The target was the Antitoxin SocA-like Panacea domain-containing protein: MQLSFSHKKATQALNFFARAAGGKINKMKALKLIYFADRYHLRSYGRPITNDTYFAMKFGPVASQCLNLLNENEDYTAPEENKYRQAFLERENNEHYASKAAVNETVLSQTDLESLNYAWENYKDKDQFELAEETHRFPEWQQHKAALDSELATRRFMSYLDFLENPEQGVEKLPLLTEEIKEDLAEELHSLQAVESIWS

The starting binder was this nanobody, numbered straight along the chain rather than by an antibody scheme: DVQLQESGGGLVQAGGSLRLSCAASGSIDFFAVLGWWRQAPGKEREFVARILRLRLTKLADSVKGRFTISIDSAENTLALQMNRLKPEDTAVYYCFAFRGREYWGQGTQVTVSS

Backbone model:
Amino acid sequence: MQLSFSHKKATQALNFFARAAGGKINKMKALKLIYFADRYHLRSYGRPITNDTYFAMKFGPVASQCLNLLNENEDYTAPEENKYRQAFLERENNEHYASKAAVNETVLSQTDLESLNYAWENYKDKDQFELAEETHRFPEWQQHKAALDSELATRRFMSYLDFLENPEQGVEKLPLLTEEIKEDLAEELHSLQAVESIWS
Amino acid sequence: DVQLQESGGGLVQAGGSLRLSCAASGSIDFFAVLGWWRQAPGKEREFVARILRLRLTKLADSVKGRFTISIDSAENTLALQMNRLKPEDTAVYYCFAFRGREYWGQGTQVTVSS
């Protein structure tokens, strides 16, 4: 399932976390926080925030287009995306980035902000490696563990539909989804994909 | 936290109509799923209708063609228009909302006399 990436929402979500962390933040930690926020918004509201493409990797789910923005690699980002990103974010080194401006909250919906706050408040005290271990407990990553461990692949595509699966009790800080709610949210995701196809 | 309050229930003759409303304490546009369930005496609560944020609707087979679910964002309400009511529609009707967790109203009695 593919949705149209929102580089403005992605940039402001990354900016939100850098500012919450005091002005700069580790890139890997921020990418896990993006994953937790996208997962929250999807399971609560039936859509992700950034519409990023996720891959399961050794250290957990990766929002690949957010990573490309943070790495400032012109081969993987459009000029308009880079122009927007550079007004708000600055690469510090291979492991950190910093905020250059206040979050433009007009880009983010009220529920987007709620989800970013959820991710920060529940995960802010863990480092990037502890967060990666947390993500390993989620079924959308676990289904790829064997392929990653055997080194048959370095990354595996993750579907947003798989984010709706319930982990074991005690793993998820959100309530588990009933099958009926899961089916309803999946129907909304499919409708979003159909709309994106018509207008792309 | 979220409060749901139904209104519009009552007694009606078979073939008649009623319109149920559900007011929410928060913005109704923020719920991923909004719906109506009902429970007749001695029966399990059963699905009636739901509407998604993108306005996709689903109705139980027993009410298709007779019931319509809608959202009024200006009034911040969920509605169920019930037409051509039958005695078997007699139940307590519950407003349902989902926003990360499930929320339920207190219910409103609908009684359809023959």

Every structure and outcome described here came from computed predictions, and no affinity was measured.

The first trial was R53Y, and predicted affinity fell steeply relative to the starting design, our incumbent. In the binder's CDR2, R53 had formed a salt bridge and a backbone hydrogen bond with target E188, and had bonded to the backbone of target Y45, despite the like charge of target R47 nearby. With tyrosine, the binder could not be placed reliably. Perhaps a rigid, neutral ring fitted poorly where a flexible, charged chain had been.

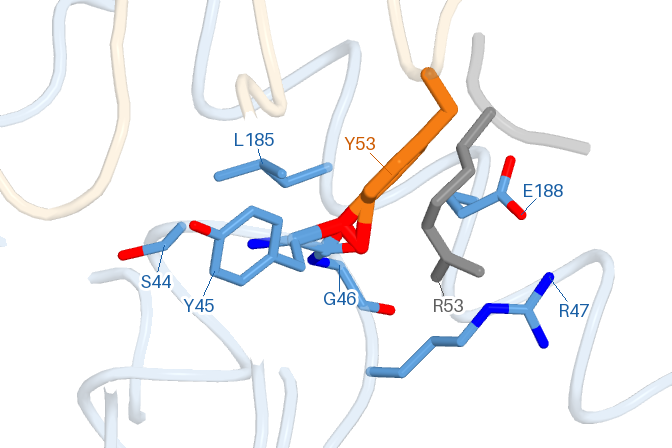
R53Y is shown near target Y45, R47 and E188, with the old side chain gray, the new one orange and target residues blue. These views use one predicted model apiece and draw its polar contacts as dashes; the text goes by what most predictions agree on, which may be fewer bonds.

The second trial, R53A, made the binder stick less tightly in the prediction. Alanine only grazed target E188, and a new contact between binder L54 and target S191 did not make up for arginine's lost bonds. The penalty was smaller than with tyrosine, suggesting that a gap here was easier to tolerate than a bulky ring.

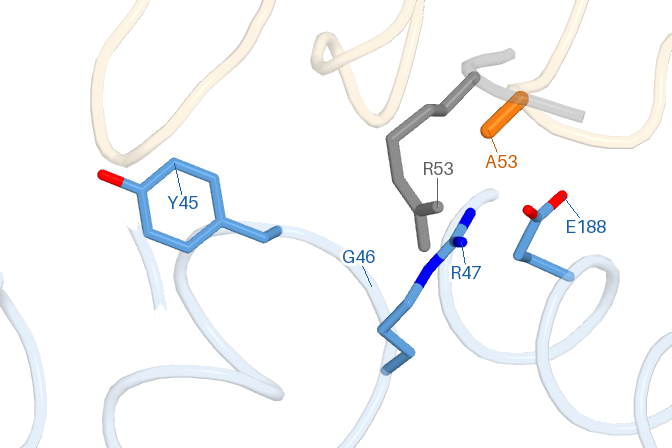
R53A is shown beside target Y45, G46, R47 and E188.

In the third trial, F98A, predicted recognition of the target was far poorer than in the incumbent. F98, in CDR3, had rested against target S44, L177 and I181. Cutting it back to a methyl group left no dependable binding arrangement, so the ring probably served as a hydrophobic anchor.

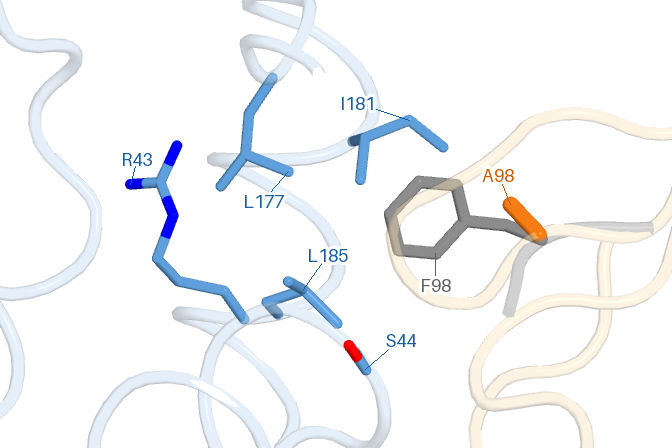
F98A is overlaid on the earlier design's pose, among target S44, L177, I181 and L185.

For the fourth trial, L52Y+R101K, modelled affinity dropped sharply. L52 in CDR2 had lain against target D184, E187 and E188, while R101 in CDR3 had hardly reached target P175. The variant's placement was uncertain. Crowding by tyrosine was plausible, but neither swap was tested alone.

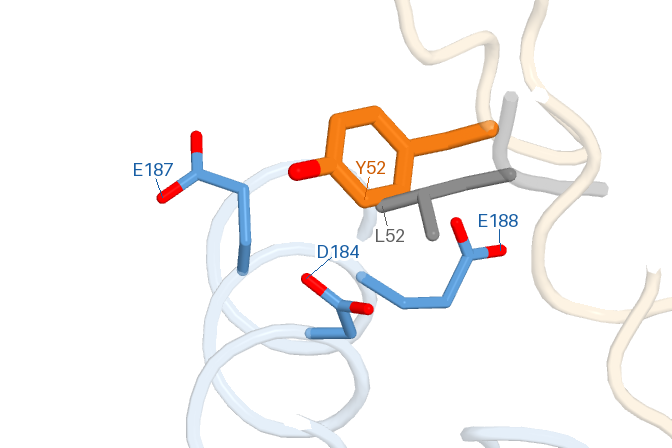
L52Y is shown against target D184, E187 and E188.

The fifth trial, R53E+G100Y, was predicted to make the binder stick much less tightly. Glutamate put a negative charge where arginine had paired with target E188, and tyrosine added bulk at a CDR3 glycine that had skimmed target S44 and P175. No convincing complex emerged, and either repulsion or crowding could have been responsible.

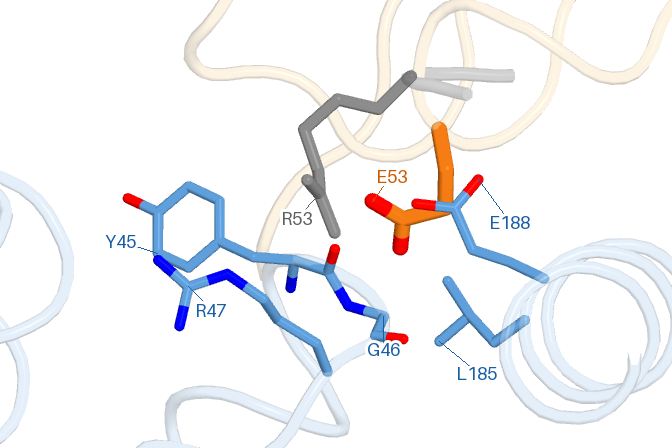
R53E is overlaid on the earlier design's pose, near target Y45, R47 and E188.

With R53P+L56F, the sixth trial, computed recognition was poorer than the incumbent's. Proline still leaned on target E188 but lacked arginine's salt bridge and hydrogen bonds. Further along CDR2, phenylalanine met target S191, whereas leucine had met E187. The lost polar bonds may have mattered, though the two swaps could not be judged separately.

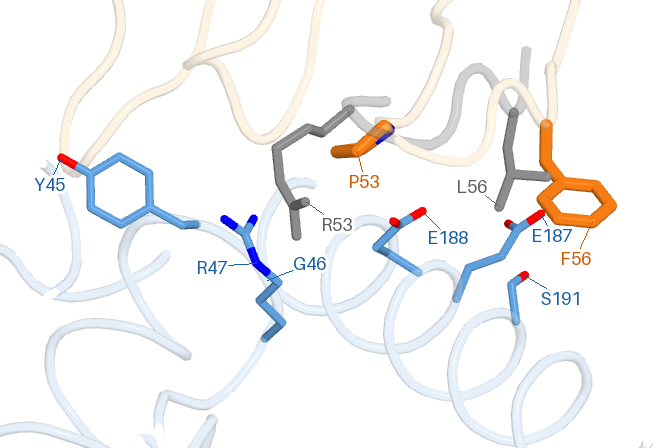
R53P+L56F is shown with target Y45, R47, E187, E188 and S191.

For R53Y+R99T, the seventh trial, predicted affinity fell a long way. Both binder arginines had engaged target Y45, R53 by bonding to its backbone and R99, from CDR3, by packing against it. The variant found no trustworthy placement. Since R53Y alone had done the same, this said little about threonine.

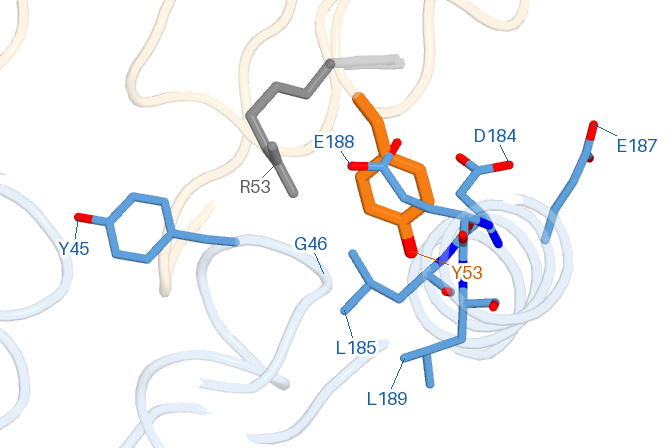
R53Y is overlaid on the earlier design's pose, near target Y45, D184, E187 and E188.

The eighth trial, G100E, loosened the binder's predicted hold. Like glycine, glutamate only brushed target S44 and P175, while over in CDR2, binder R53 lost its backbone hydrogen bond to target E188. Replacing the flexible glycine may have shifted how the loops sat, with nothing gained in return.

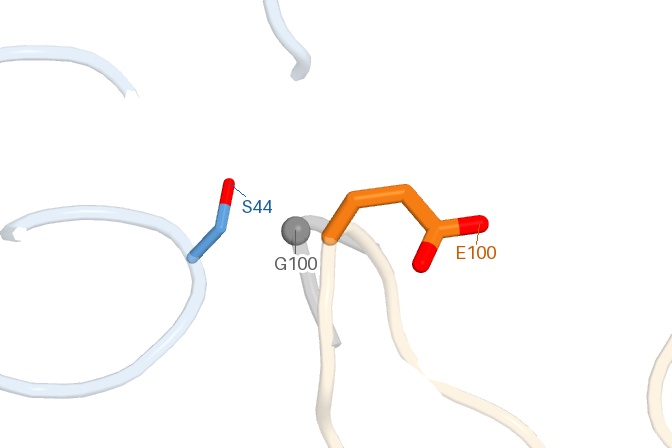
G100E is shown next to target S44.

In the ninth trial, F96W, modelled recognition was much poorer. F96 in CDR3 had sat against target I181, and with tryptophan the complex could no longer be modelled with confidence. Both side chains are aromatic, so the likely difficulty was the larger ring's size or shape.

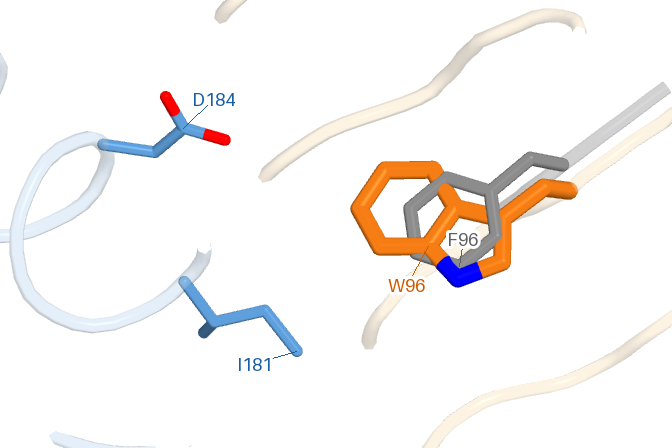
F96W is shown beside target I181 and D184.

For the tenth trial, A32Q+G100R, expected affinity fell far below that of the incumbent, still the starting design. A32 in CDR1 had nestled against target Y45, and binder G100 had lain at the fringe of target S44 and P175. Both small residues became long ones, and no reliable pose remained, possibly for lack of room at either site.

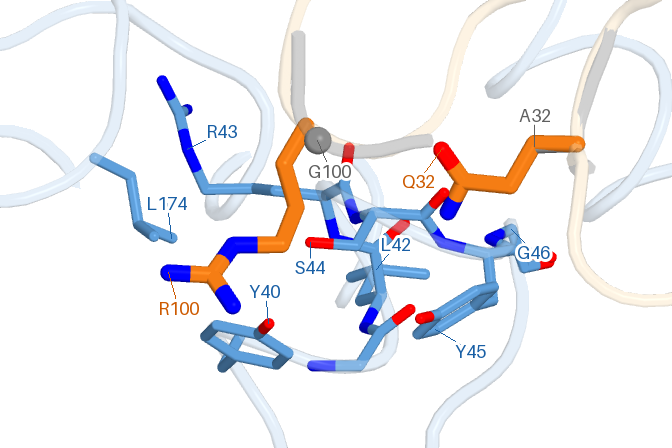
A32Q+G100R is overlaid on the earlier design's pose, near target Y40, R43, S44 and Y45.

The eleventh trial, V33I+F98Y, was predicted to make the binder stick more tightly. In CDR1, isoleucine kept valine's contact with target D184 and also reached I181. Tyrosine at 98 kept target S44 and I181, traded L177 for L185, and hydrogen-bonded to the backbone of R43. Elsewhere, binder L54 picked up target S191 and binder E102 picked up target I181, although binder R53 lost its backbone bond to target E188. Fuller packing and the new hydroxyl could each have helped, and the pair went forward together in the new incumbent.

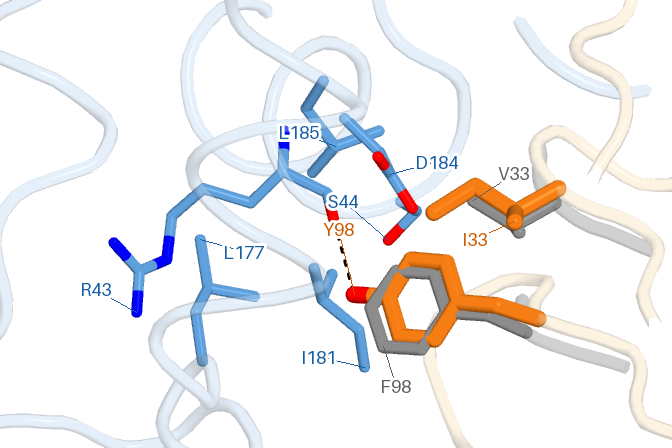
V33I+F98Y is shown among target R43, S44, L177, I181, D184 and L185.

In the twelfth trial, L56N, predicted recognition improved over that incumbent. Leucine had lain against target E187, whereas asparagine hydrogen-bonded to target S191. Binder R99 also gained a hydrogen bond to target Y45. A small amide apparently suited this polar stretch of helix better than a greasy side chain, and the swap was kept.

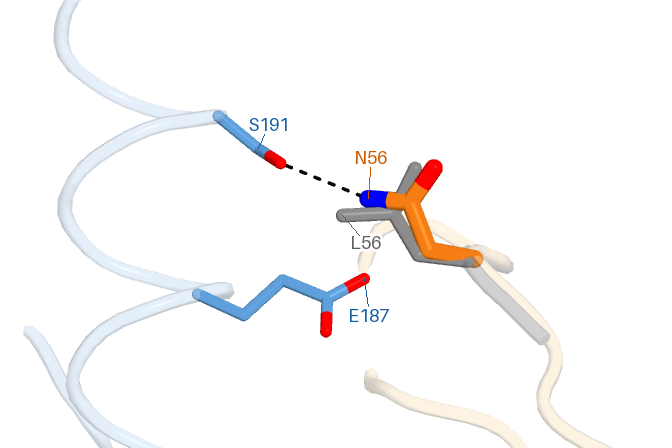
L56N is shown beside target E187 and S191.

For A32S, the thirteenth trial, computed affinity fell. Serine preserved the contact with target Y45 and added a hydrogen bond to the backbone of target S44, so the contacts did not explain the loss. One possibility was that stripping water from the hydroxyl cost more than the bond repaid. Alanine stayed.

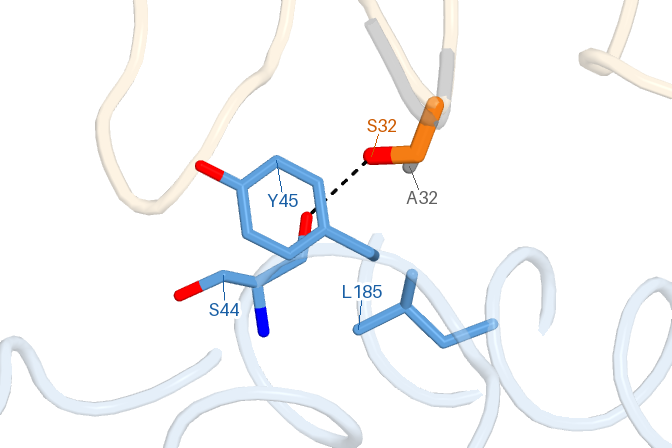
A32S is shown with target S44, Y45 and L185.

The fourteenth trial, R50T, greatly weakened the binder's modelled grip. R50 in CDR2 had formed salt bridges with target D184 and E187, while the short, neutral threonine scarcely reached D184. Binder I33 gained a contact with target L185, but that was not enough. Charge pairing with this acidic helix appeared central, and arginine stayed.

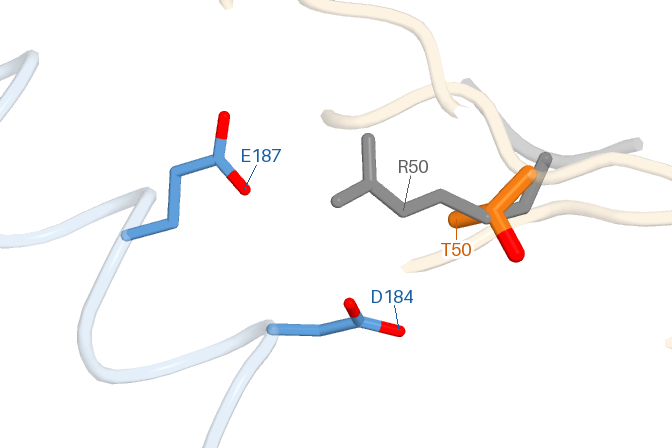
R50T is shown facing target D184 and E187.

With L54I+Y98F, the fifteenth trial, predicted recognition was poorer than the incumbent's. In CDR2, isoleucine kept the backbone bond to target E188 and the packing with E188 and S191, but lost L192. Phenylalanine regained target L177 but gave up the bond to the backbone of R43. Either loss might have outweighed a new hydrogen bond from binder N56 to target E187, and neither swap was kept.

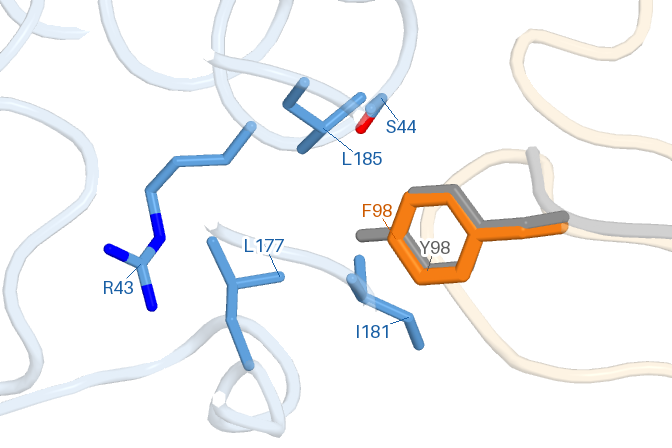
Y98F is shown among target R43, S44, L177, I181 and L185.

For the sixteenth trial, G100R alone, modelled affinity fell. In the incumbent, G100 by now shared a backbone-to-backbone hydrogen bond with target S44. Arginine exchanged that for packing on target Y40 and a salt bridge with target E114. Glycine probably allowed a close backbone approach that was worth more than those contacts, and it remained.

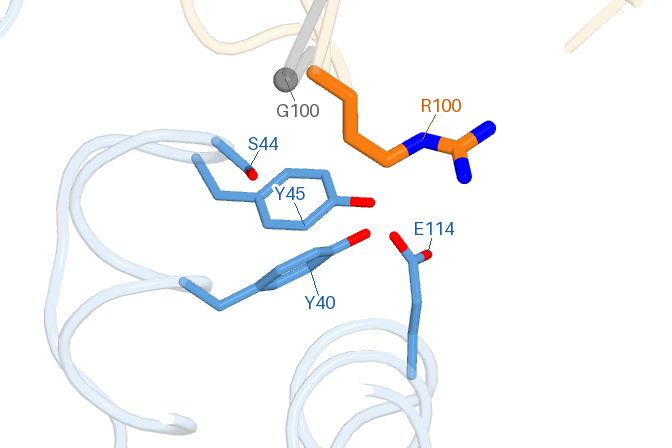
G100R is shown near target Y40, S44, Y45 and E114.

The seventeenth trial, F30L, made the binder stick more tightly in the prediction. In CDR1, phenylalanine had pressed against target Q110, whereas leucine made only glancing contact with target Y45, Q110 and T111. These contacts did not account for the gain, though a smaller side chain may have let the loop settle more easily. The swap joined the incumbent.

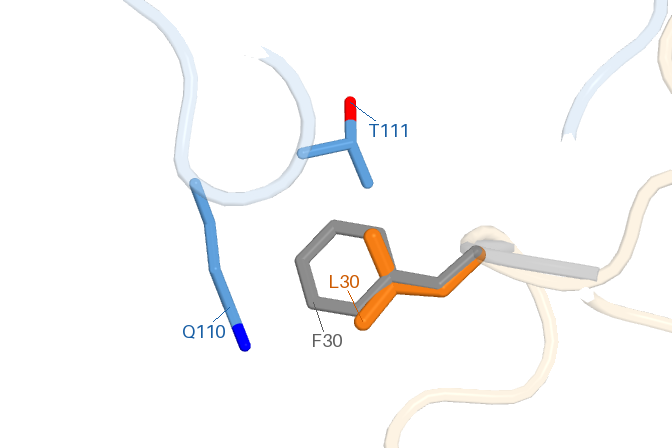
F30L is shown beside target Q110 and T111.

The best design overall was F30L+V33I+L56N+F98Y, with a confidently modelled interface and predicted binding far better than at the start: DVQLQESGGGLVQAGGSLRLSCAASGSIDLFAILGWWRQAPGKEREFVARILRLRNTKLADSVKGRFTISIDSAENTLALQMNRLKPEDTAVYYCFAYRGREYWGQGTQVTVSS

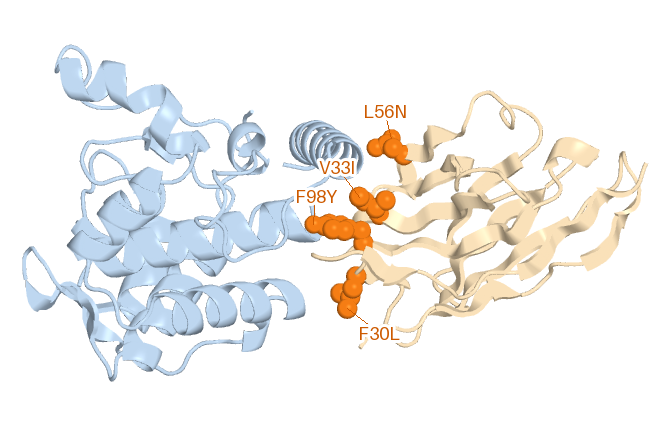
The whole final complex is shown with the target pale blue, the binder pale orange and the side chains changed by F30L+V33I+L56N+F98Y as orange spheres.

So what did this target want from a binder? Along its acidic helix, the predictions favored arginine at binder position 50, paired with target D184 and E187, and a small polar asparagine at 56, bonded to target S191. Binder L52 and L54 lined the same helix, and framework W37, never varied, rested on target E180. Arginine was also preferred at 53, although in the final model it lay against target R47 without its early salt bridge to E188, so that bridge may not have been the whole reason.

Around target I181 and L185, the predictions favored fitted hydrophobic side chains: phenylalanine at binder position 96, and the pair of isoleucine at 33 and tyrosine at 98, the latter also bonding to the target backbone. Near target S44 and Y45, they favored keeping binder A32 and G100 small, alongside R99, which finally engaged target Y45 and E114. At the edge of the interface, leucine was preferred to phenylalanine at 30.

The predictions argued against removing the arginines at 50 and 53, losing the ring at 98, enlarging the ring at 96, or building outward from 32 and 100, where even a new hydrogen bond or salt bridge came with weaker expected binding.